Biochemist: How does a nanobody grip helices rich in alanine and glycine, which offer few side chains to pair with? That is the problem at this site on inositol monophosphatase from Actinomycetota.

The target is: MAELTSVLKSSSSDEEILFALRQGAGIAQAVASTITDWSFSGAVSGQYRADLSVNDAVLGAFSGFGCGVLSEESGATGVVPTSPSELGEGLVIVVDPIDGSTNASRGIPWYATALCAVDQHGPRVAVVAQLCAPHVEYVAIRGKGAWRNGLALTAHSERPMAESVIGVSGPPPALRPWWQFRALGSAALDLCLVAEGALDGYLDCDTHGVWDYLASLLICQEAGVHIADAFGRDLCHFGHSERRTPVAARGKENLQALCDLRTASS

The starting nanobody is: EVQLVESGGGLVQPGGSLTLSCAASGFTFSRYFMAWYRQAPGKKRELVAFILTNDNGVYMDSVKGRFTISRDNAKNSVYLQMNSLRAEDTAVYYCAAIFGSGAEKSWGQGTLVTVSS

Computed backbone of the complex, before any changes:
């Protein structure tokens, strides 16, 4: 009982942190399942009222844990330093309340809540939970692995690029060295498909906030997938206005090829 | 086995008040967020309010300011105080535990609230 009301810190166990993230994801699912109004908020371009409703509930769920929260919708709450290395004994939870909210607004069943606890060493515990049927849950714990619905994710061999199916966000490049691509509309879930082996890689042809990809970054890394910024920047950061271009692949050769493609097209 | 038993429903006039109770067993109650849902005739079951392990309540817009959720971890119970009741609050009310990120819930029989003059 006392530990359920304890402040979350870097000294908290992985299990305590995961439990808290799962509670937050459960609340996001509960709120999202009742939403009928997907109109725009009017406050921020591309922001739905539903994004705010889920955000407020998830922030409410974390209010008792005393950690910092960095959310797409509300920015920083509590102690959120400039970078993870400055956290000391603290934690920051990076939150995308609804990744793929345009899909949700259109009834396209590919959207999720994404939660990543970060300590001074980077991403520590991740949950990506699909907010629509079939409600798949992805989990990762640094140094302990990644799971899809409780089944361990394992490394897959790299396919040649010409045989690969690549997830893509944003407008695809003119040069397409892969076999096929998928533009599904949720970076968080697309990266999870790479981790589970359904996609062979991921290429961000636009740009993303840290909340879009950070939980999935840890899930990828723990499943043996290579992930990097196409322009060589640190993917784990706390800048609400900062953007990155994540790229993922099963091997270093395809990762470099996708990064080169991205940088050549900019 | 998870069991949730709702009680306290009844007939009430508009503007009136009721308190609903939910007795829980079969899990470590104090570790979980608890919620109240409702289902009006011909409608989907919808979330009304939920309560954190630290007794903070979070409310959907339709009930904010009128309903109060509370819990007693010693009695494994969650409550919903409903004030300023309206005809549109008529529904069967269910409690649930938020066990994790999934959509699966255990439900009791519910308790009927009828708001009618």
């Amino acid at each position: 009982m006392a530990e359920l009301t304890s402040v979350l810190k870097s000294s908290s166990s992985d299990e305590e942190i995961l439990f808290a993230l799962r509670q937050g994801a459960g609340i996001a699912q509960a709120v999202a399942s009742t939403i009928t109004d997907w109109s725009f908020s009017g406050a921020v371009s591309g922001q739905y009222r539903a994004d705010l409703s889920v955000n407020d509930a998830v922030l409410g769920a974390f209010s008792g844990f005393g950690c910092g929260v960095l959310s797409e919708e509300s920015g920083a709450t509590g102690v959120v330093p400039t970078s993870p290395s400055e956290l000391g004994e603290g934690l920051v939870i990076v939150v995308d309340p609804i990744d793929g909210s345009t899909n949700a607004s259109r009834g396209i069943p590919w959207y999720a809540t994404a939660l990543c606890a970060v300590d001074q060493h980077g991403p520590r515990v991740a949950v990506v939970a699909q907010l629509c049927a079939p409600h798949v849950e992805y989990v990762a714990i640094r140094g302990k692995g990644a799971w899809r619905n409780g089944l361990a994710l394992t490394a897959h061999s790299e396919r040649p690029m010409a045989e690969s199916v690549i997830g893509v966000s944003g407008p695809p490049p003119a040069l397409r060295p892969w076999w096929q691509f998928r533009a599904l509309g949720s970076a968080a879930l697309d990266l999870c498909l790479v981790a589970e082996g359904a996609l062979d890689g991921y290429l961000d042809c636009d740009t993303h906030g840290v909340w879009d990809y950070l939980a999935s970054l840890l899930i990828c890394q723990e499943a043996g997938v290579h992930i990097a910024d196409a322009f060589g920047r640190d993917l784990c950061h706390f800048g609400h206005s900062e953007r990155r271009t994540p790229v993922a692949a099963r091997g270093k050769e395809n990762l470099q090829a996708l990064c080169d493609l991205r940088t050549a097209s900019s | 086995e998870v069991q949730l038993v709702e009680s306290g429903g009844g007939l009430v006039q508009p503007g009136g008040s009721l308190t609903l109770s939910c007795a829980a067993s079969g899990f470590t109650f104090s570790r979980y967020f608890m919620a109240w849902y409702r289902q009006a005739p011909g409608k989907k079951r919808e979330l009304v309010a939920f309560i954190l392990t630290n007794d903070n309540g979070v409310y959907m817009d339709s009930v904010k300011g009128r309903f109060t959720i509370s819990r007693d971890n010693a009695k494994n119970s969650v409550y919903l105080q409903m004030n300023s009741l309206r005809a549109e609050d008529t529904a069967v009310y269910y409690c649930a535990a938020i066990f994790g990120s999934g959509a699966e819930k255990s439900w009791g029989q519910g308790t009927l609230v009828t708001v009618s003059s």

Structural biologist: Shape and exposed backbone have to be considered alongside side-chain chemistry. All structures and shifts in binding here come from computation, not experiment. Numbering runs sequentially along each chain, without an antibody scheme.

Biochemist: What happens with the binder substitutions Y32I in CDR1 and A103H in CDR3?

Structural biologist: Together they are expected to reduce affinity sharply. Binder Y32 originally rests against target F19, and binder A103 against target H135. The variant cannot be placed reliably, so neither substitution can be singled out.

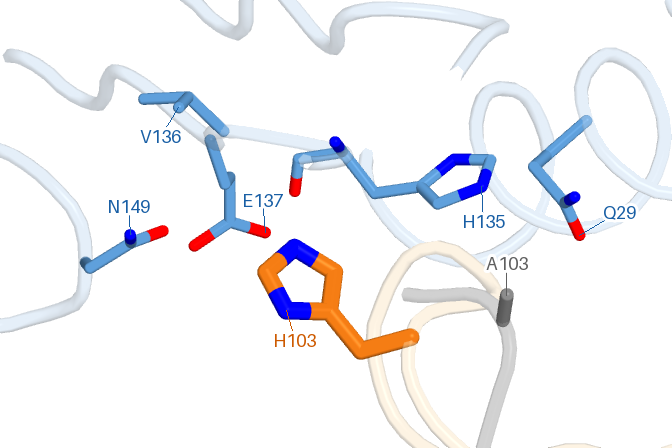
Binder substitution A103H is shown near target Q29, H135 and E137, with the old side chain gray, the new one orange and target residues blue. In every panel, a dashed line is a polar contact in that particular model; only those that persist from model to model count as bonds in the text.

Biochemist: And F33N, in CDR1?

Structural biologist: Expect a large reduction in affinity. The binder's phenylalanine bridges two helices through target Q23, I27 and A61, and with asparagine no dependable complex emerges. A small polar amide probably cannot cover that largely nonpolar surface.

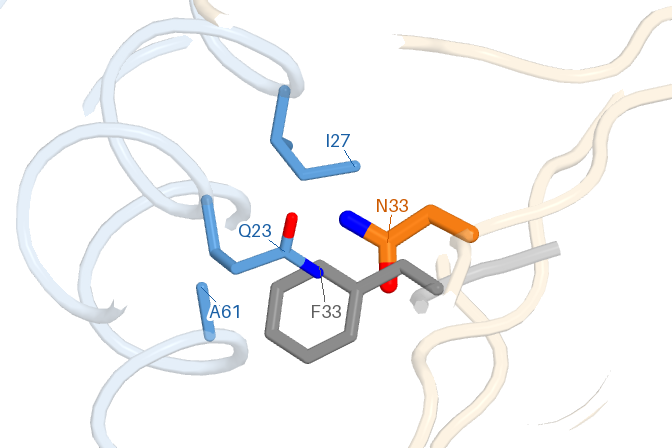
Binder substitution F33N is shown with target Q23, I27 and A61.

Biochemist: What about S101R in CDR3?

Structural biologist: Predicted affinity is essentially unchanged, so the starting design remains the current lead. Serine touches target A25 and hydrogen-bonds to target E137. Arginine could in principle form a salt bridge with that glutamate, but only grazes it.

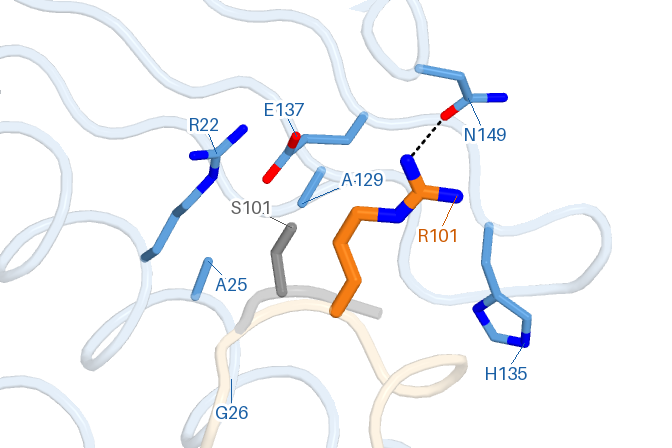
Binder substitution S101R appears beside target A25, H135 and E137.

Biochemist: How does L52I in CDR2 fare?

Structural biologist: It is expected to enhance affinity, and this design becomes the current lead. Leucine contacts target G60 and A61, whereas isoleucine keeps only A61. Binder S101 also loses its packing against target E137, though the hydrogen bond stays. These contacts don't explain the gain.

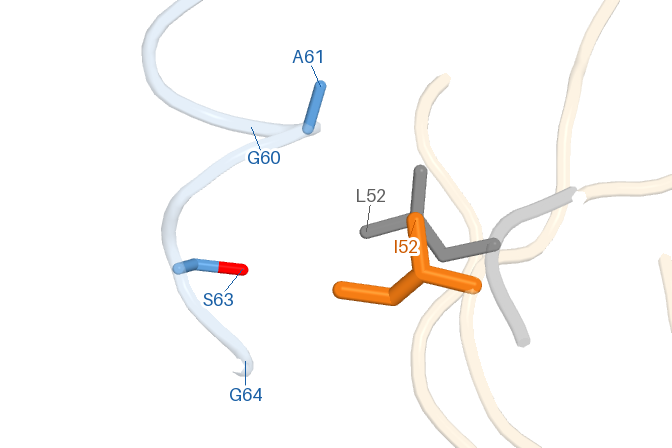
Binder substitution L52I is shown with target G60, A61 and G64.

Biochemist: Suppose F33W and S101Y are added together?

Structural biologist: The pair is expected to enhance affinity, and both join the current lead. Binder W33 gives up phenylalanine's contact with target L4, keeps Q23, I27 and A61, adds A20, G24, F62 and F65, and makes a backbone hydrogen bond to Q23.

Binder Y101 reaches from target A25 and Q29 across to A129, Q130 and H135 through E137. It hydrogen-bonds to the backbones of target Q130 and H135, while its own backbone pairs with that of target R22. Elsewhere, binder I52 gains target G64 and F65, and binder N54 bonds to the target's S6 backbone. Both larger aromatics plausibly fill space left by small target residues, but the credit can't be divided.

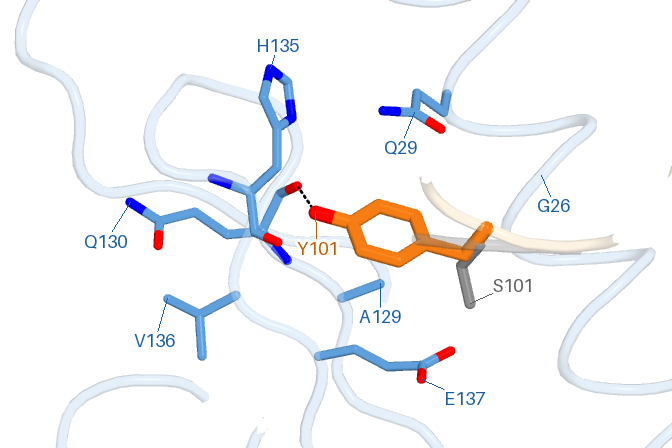
Binder substitution S101Y appears among target Q29, Q130, H135 and E137.

Biochemist: What do T53F and N54Y do in CDR2?

Structural biologist: They are expected to reduce affinity greatly. Binder T53 touches target L4, and binder N54 bonds to the backbones of target S6 and G64. With the substitutions, the nanobody sits differently: F53 meets target V139, W147 and G150, while Y54 meets target E15, I141 and W147. The original arrangement may lack room for both rings.

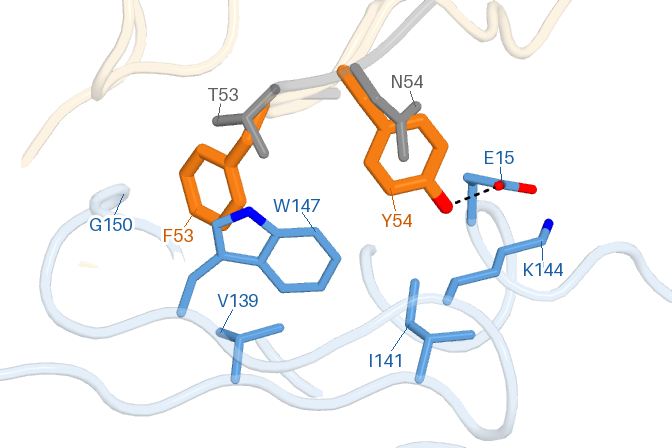
Binder substitutions T53F and N54Y are shown near target E15, V139 and W147, with the old binder laid onto the new pose.

Biochemist: And W33N?

Structural biologist: Affinity is expected to drop steeply. Asparagine hydrogen-bonds to target Q23 but loses all of tryptophan's packing, and binder I52 loses target G64 and F65. As with F33N, this suggests that the position needs a broad nonpolar surface.

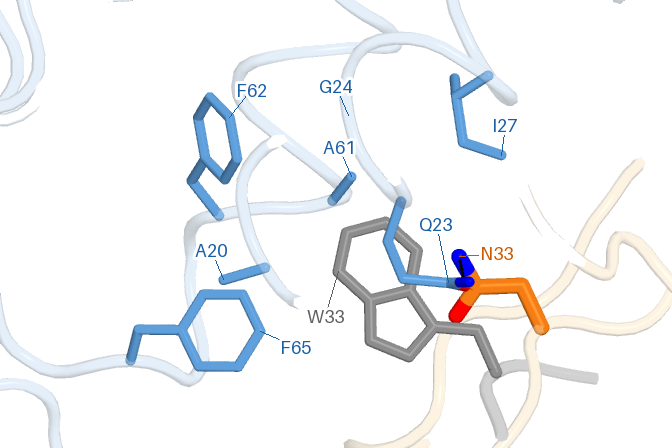
Binder substitution W33N is shown with target Q23, I27, A61 and F65.

Biochemist: How about S30Y in CDR1 with N56R in CDR2?

Structural biologist: Expected affinity stays about level, and neither is kept. Binder S30 merely brushes target M1, while tyrosine reaches target L4. Arginine still touches target G64 but lacks asparagine's hydrogen bond to its backbone. The effects could be small or could cancel.

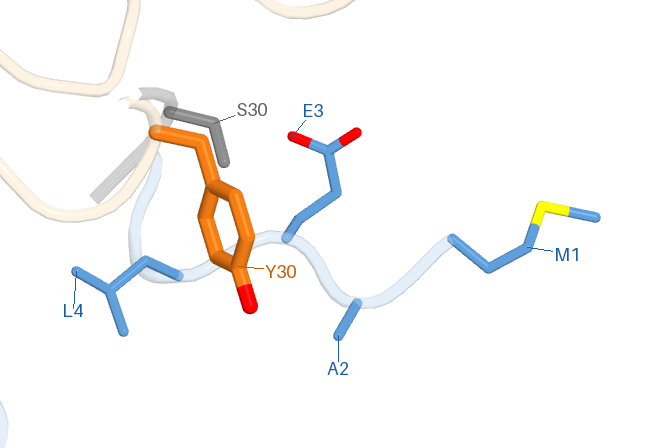
Binder substitution S30Y appears beside target M1 through L4.

Biochemist: What does I52W do?

Structural biologist: It is expected to reduce affinity severely. Isoleucine nestles against target A61, G64 and F65, while the tryptophan design has no trustworthy placement. The indole is probably too bulky so close to the helix.

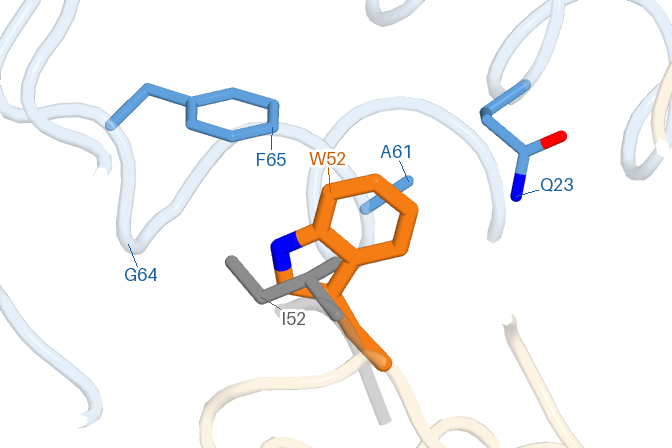
Binder substitution I52W is shown with target A61, G64 and F65.

Biochemist: And T53S?

Structural biologist: That is expected to reduce affinity. Threonine leans against target L4, whereas serine only skims L4 and T5. Since the hydroxyl remains, the missing methyl group is the likely cause.

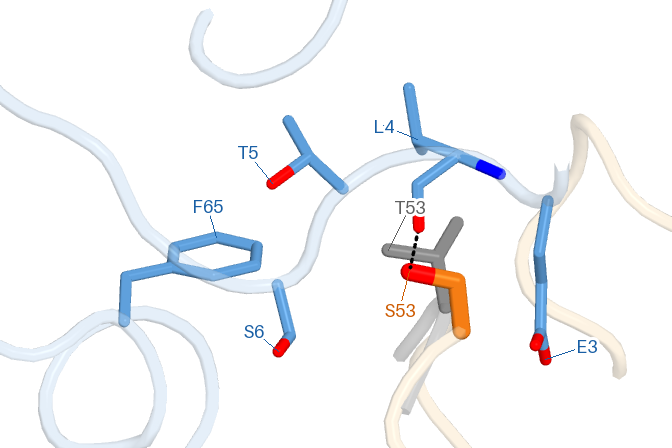
Binder substitution T53S appears near target L4, T5 and S6.

Biochemist: What follows from W33H with Y101E?

Structural biologist: A large reduction in affinity is expected. The original rings span the target's helices and neighboring strands, and without them the binding geometry is uncertain. Histidine is smaller and more polar than tryptophan, and glutamate may repel target E137, but their effects aren't separated.

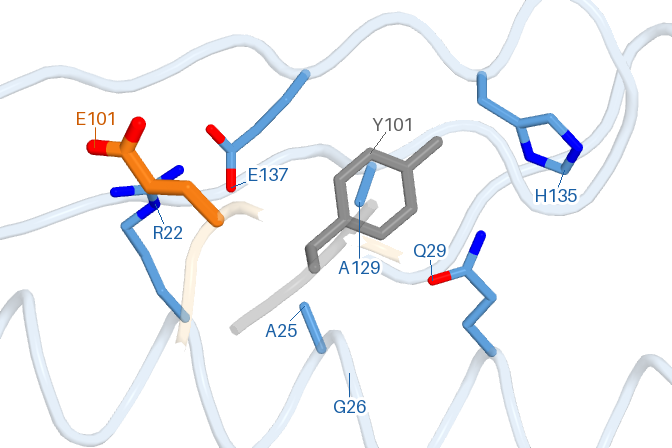
Binder substitution Y101E is shown near target R22, H135 and E137, with the variant laid onto the earlier design's pose.

Biochemist: What if W33F and I52L restore those starting residues?

Structural biologist: This design is expected to reduce affinity markedly, even with binder Y101 present. Phenylalanine retains only target Q23, A61 and F65, and leucine trades target G64 and F65 for G60. Binder N54 and N56 lose hydrogen bonds to target S6 and G64, respectively. That supports W33 and I52 as a pair, without isolating tryptophan's share.

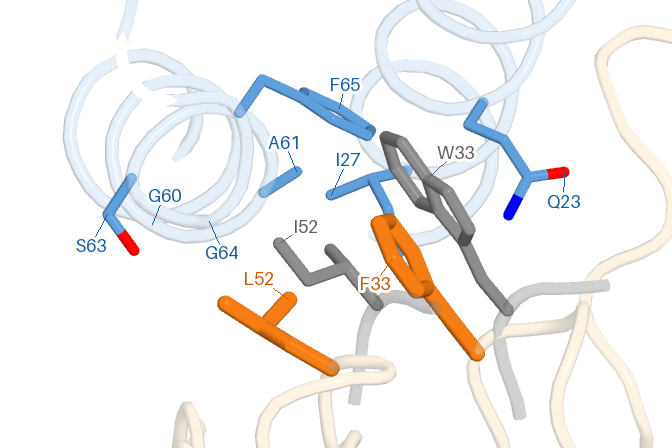
Binder substitutions W33F and I52L appear with target Q23, G60, A61 and F65.

Biochemist: How does G100A in CDR3 turn out?

Structural biologist: Expected affinity falls a long way. Glycine lies lightly against target R22, Q23 and G26, and the alanine design finds no convincing position. Those contacts explain little, though a methyl group might crowd the helix or disfavor the loop's shape.

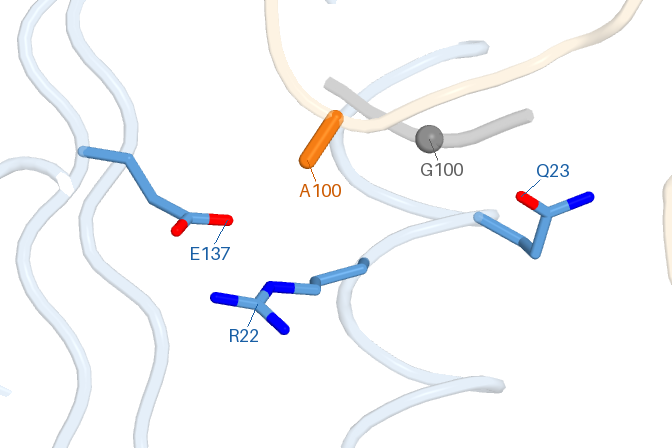
Binder substitution G100A is shown with target R22, Q23 and E137.

Biochemist: And T53W?

Structural biologist: It is expected to reduce affinity drastically. Threonine contacts target L4, but with tryptophan the complex cannot be modelled with confidence. Taken with serine's result, this suggests a narrow tolerance for size.

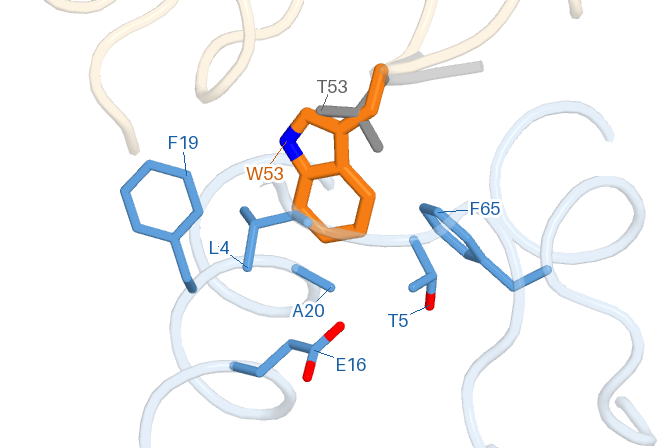
Binder substitution T53W appears among target L4, T5, F19 and F65.

Biochemist: What about N56V?

Structural biologist: Valine is expected to enhance affinity and is carried into the current lead. It keeps contact with target G64 while giving up the hydrogen bond there, and binder Y101 loses its bond to the target's H135 backbone. A compact nonpolar group may cost less to desolvate against glycine, but the contacts alone don't account for the gain.

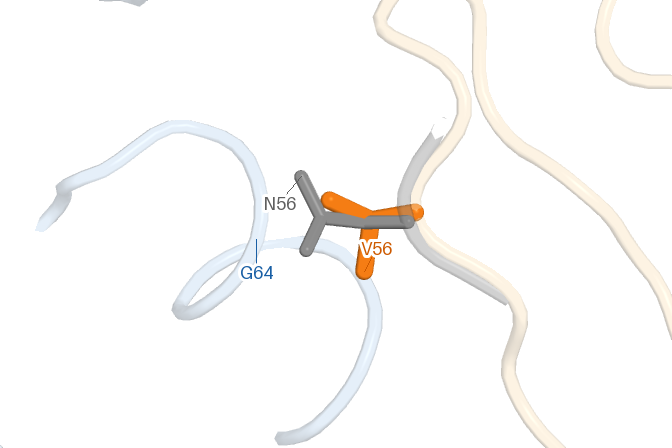
Binder substitution N56V is shown beside target G64.

Biochemist: Which design ranks highest overall?

Structural biologist: The one carrying F33W, L52I, N56V and S101Y, which together are expected to enhance affinity greatly over the start. Its interface is predicted with confidence.

Its sequence is: EVQLVESGGGLVQPGGSLTLSCAASGFTFSRYWMAWYRQAPGKKRELVAFIITNDVGVYMDSVKGRFTISRDNAKNSVYLQMNSLRAEDTAVYYCAAIFGYGAEKSWGQGTLVTVSS

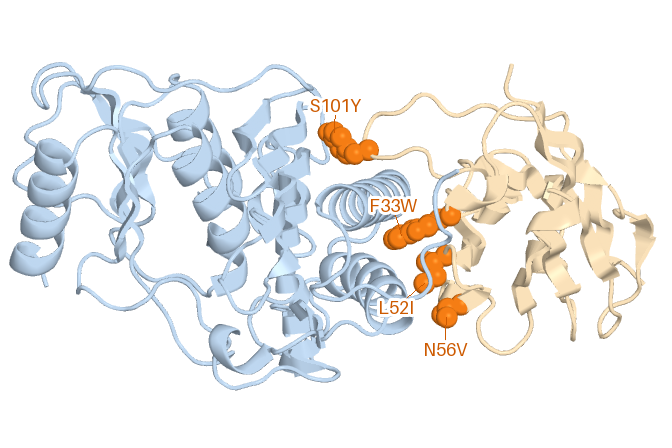
The whole final complex is shown with the target pale blue, the binder pale orange and side chains that differ from the start as orange spheres.

Biochemist: So what does this target want from a binder?

Structural biologist: The predictions favor large aromatics at binder positions 33 and 101: tryptophan across the helices, and tyrosine reaching the strands, where it bonds to the backbones of target Q130 and V136 in the final model. In the binder's CDR2 they favor compact, beta-branched I52, T53 and V56, with T53 and N54 hydrogen-bonding to target backbone. They also favor keeping binder G100, while binder Y32 and F50 supply further modelled contacts with target F19 and I27, respectively.

They disfavor asparagine at binder position 33, tryptophan at 52 or 53, and trimming 53 to serine, and arginine at 101 brings no predicted benefit. Bulk appears to help where the target leaves room for it, with smaller side chains preferred where the loops lie close.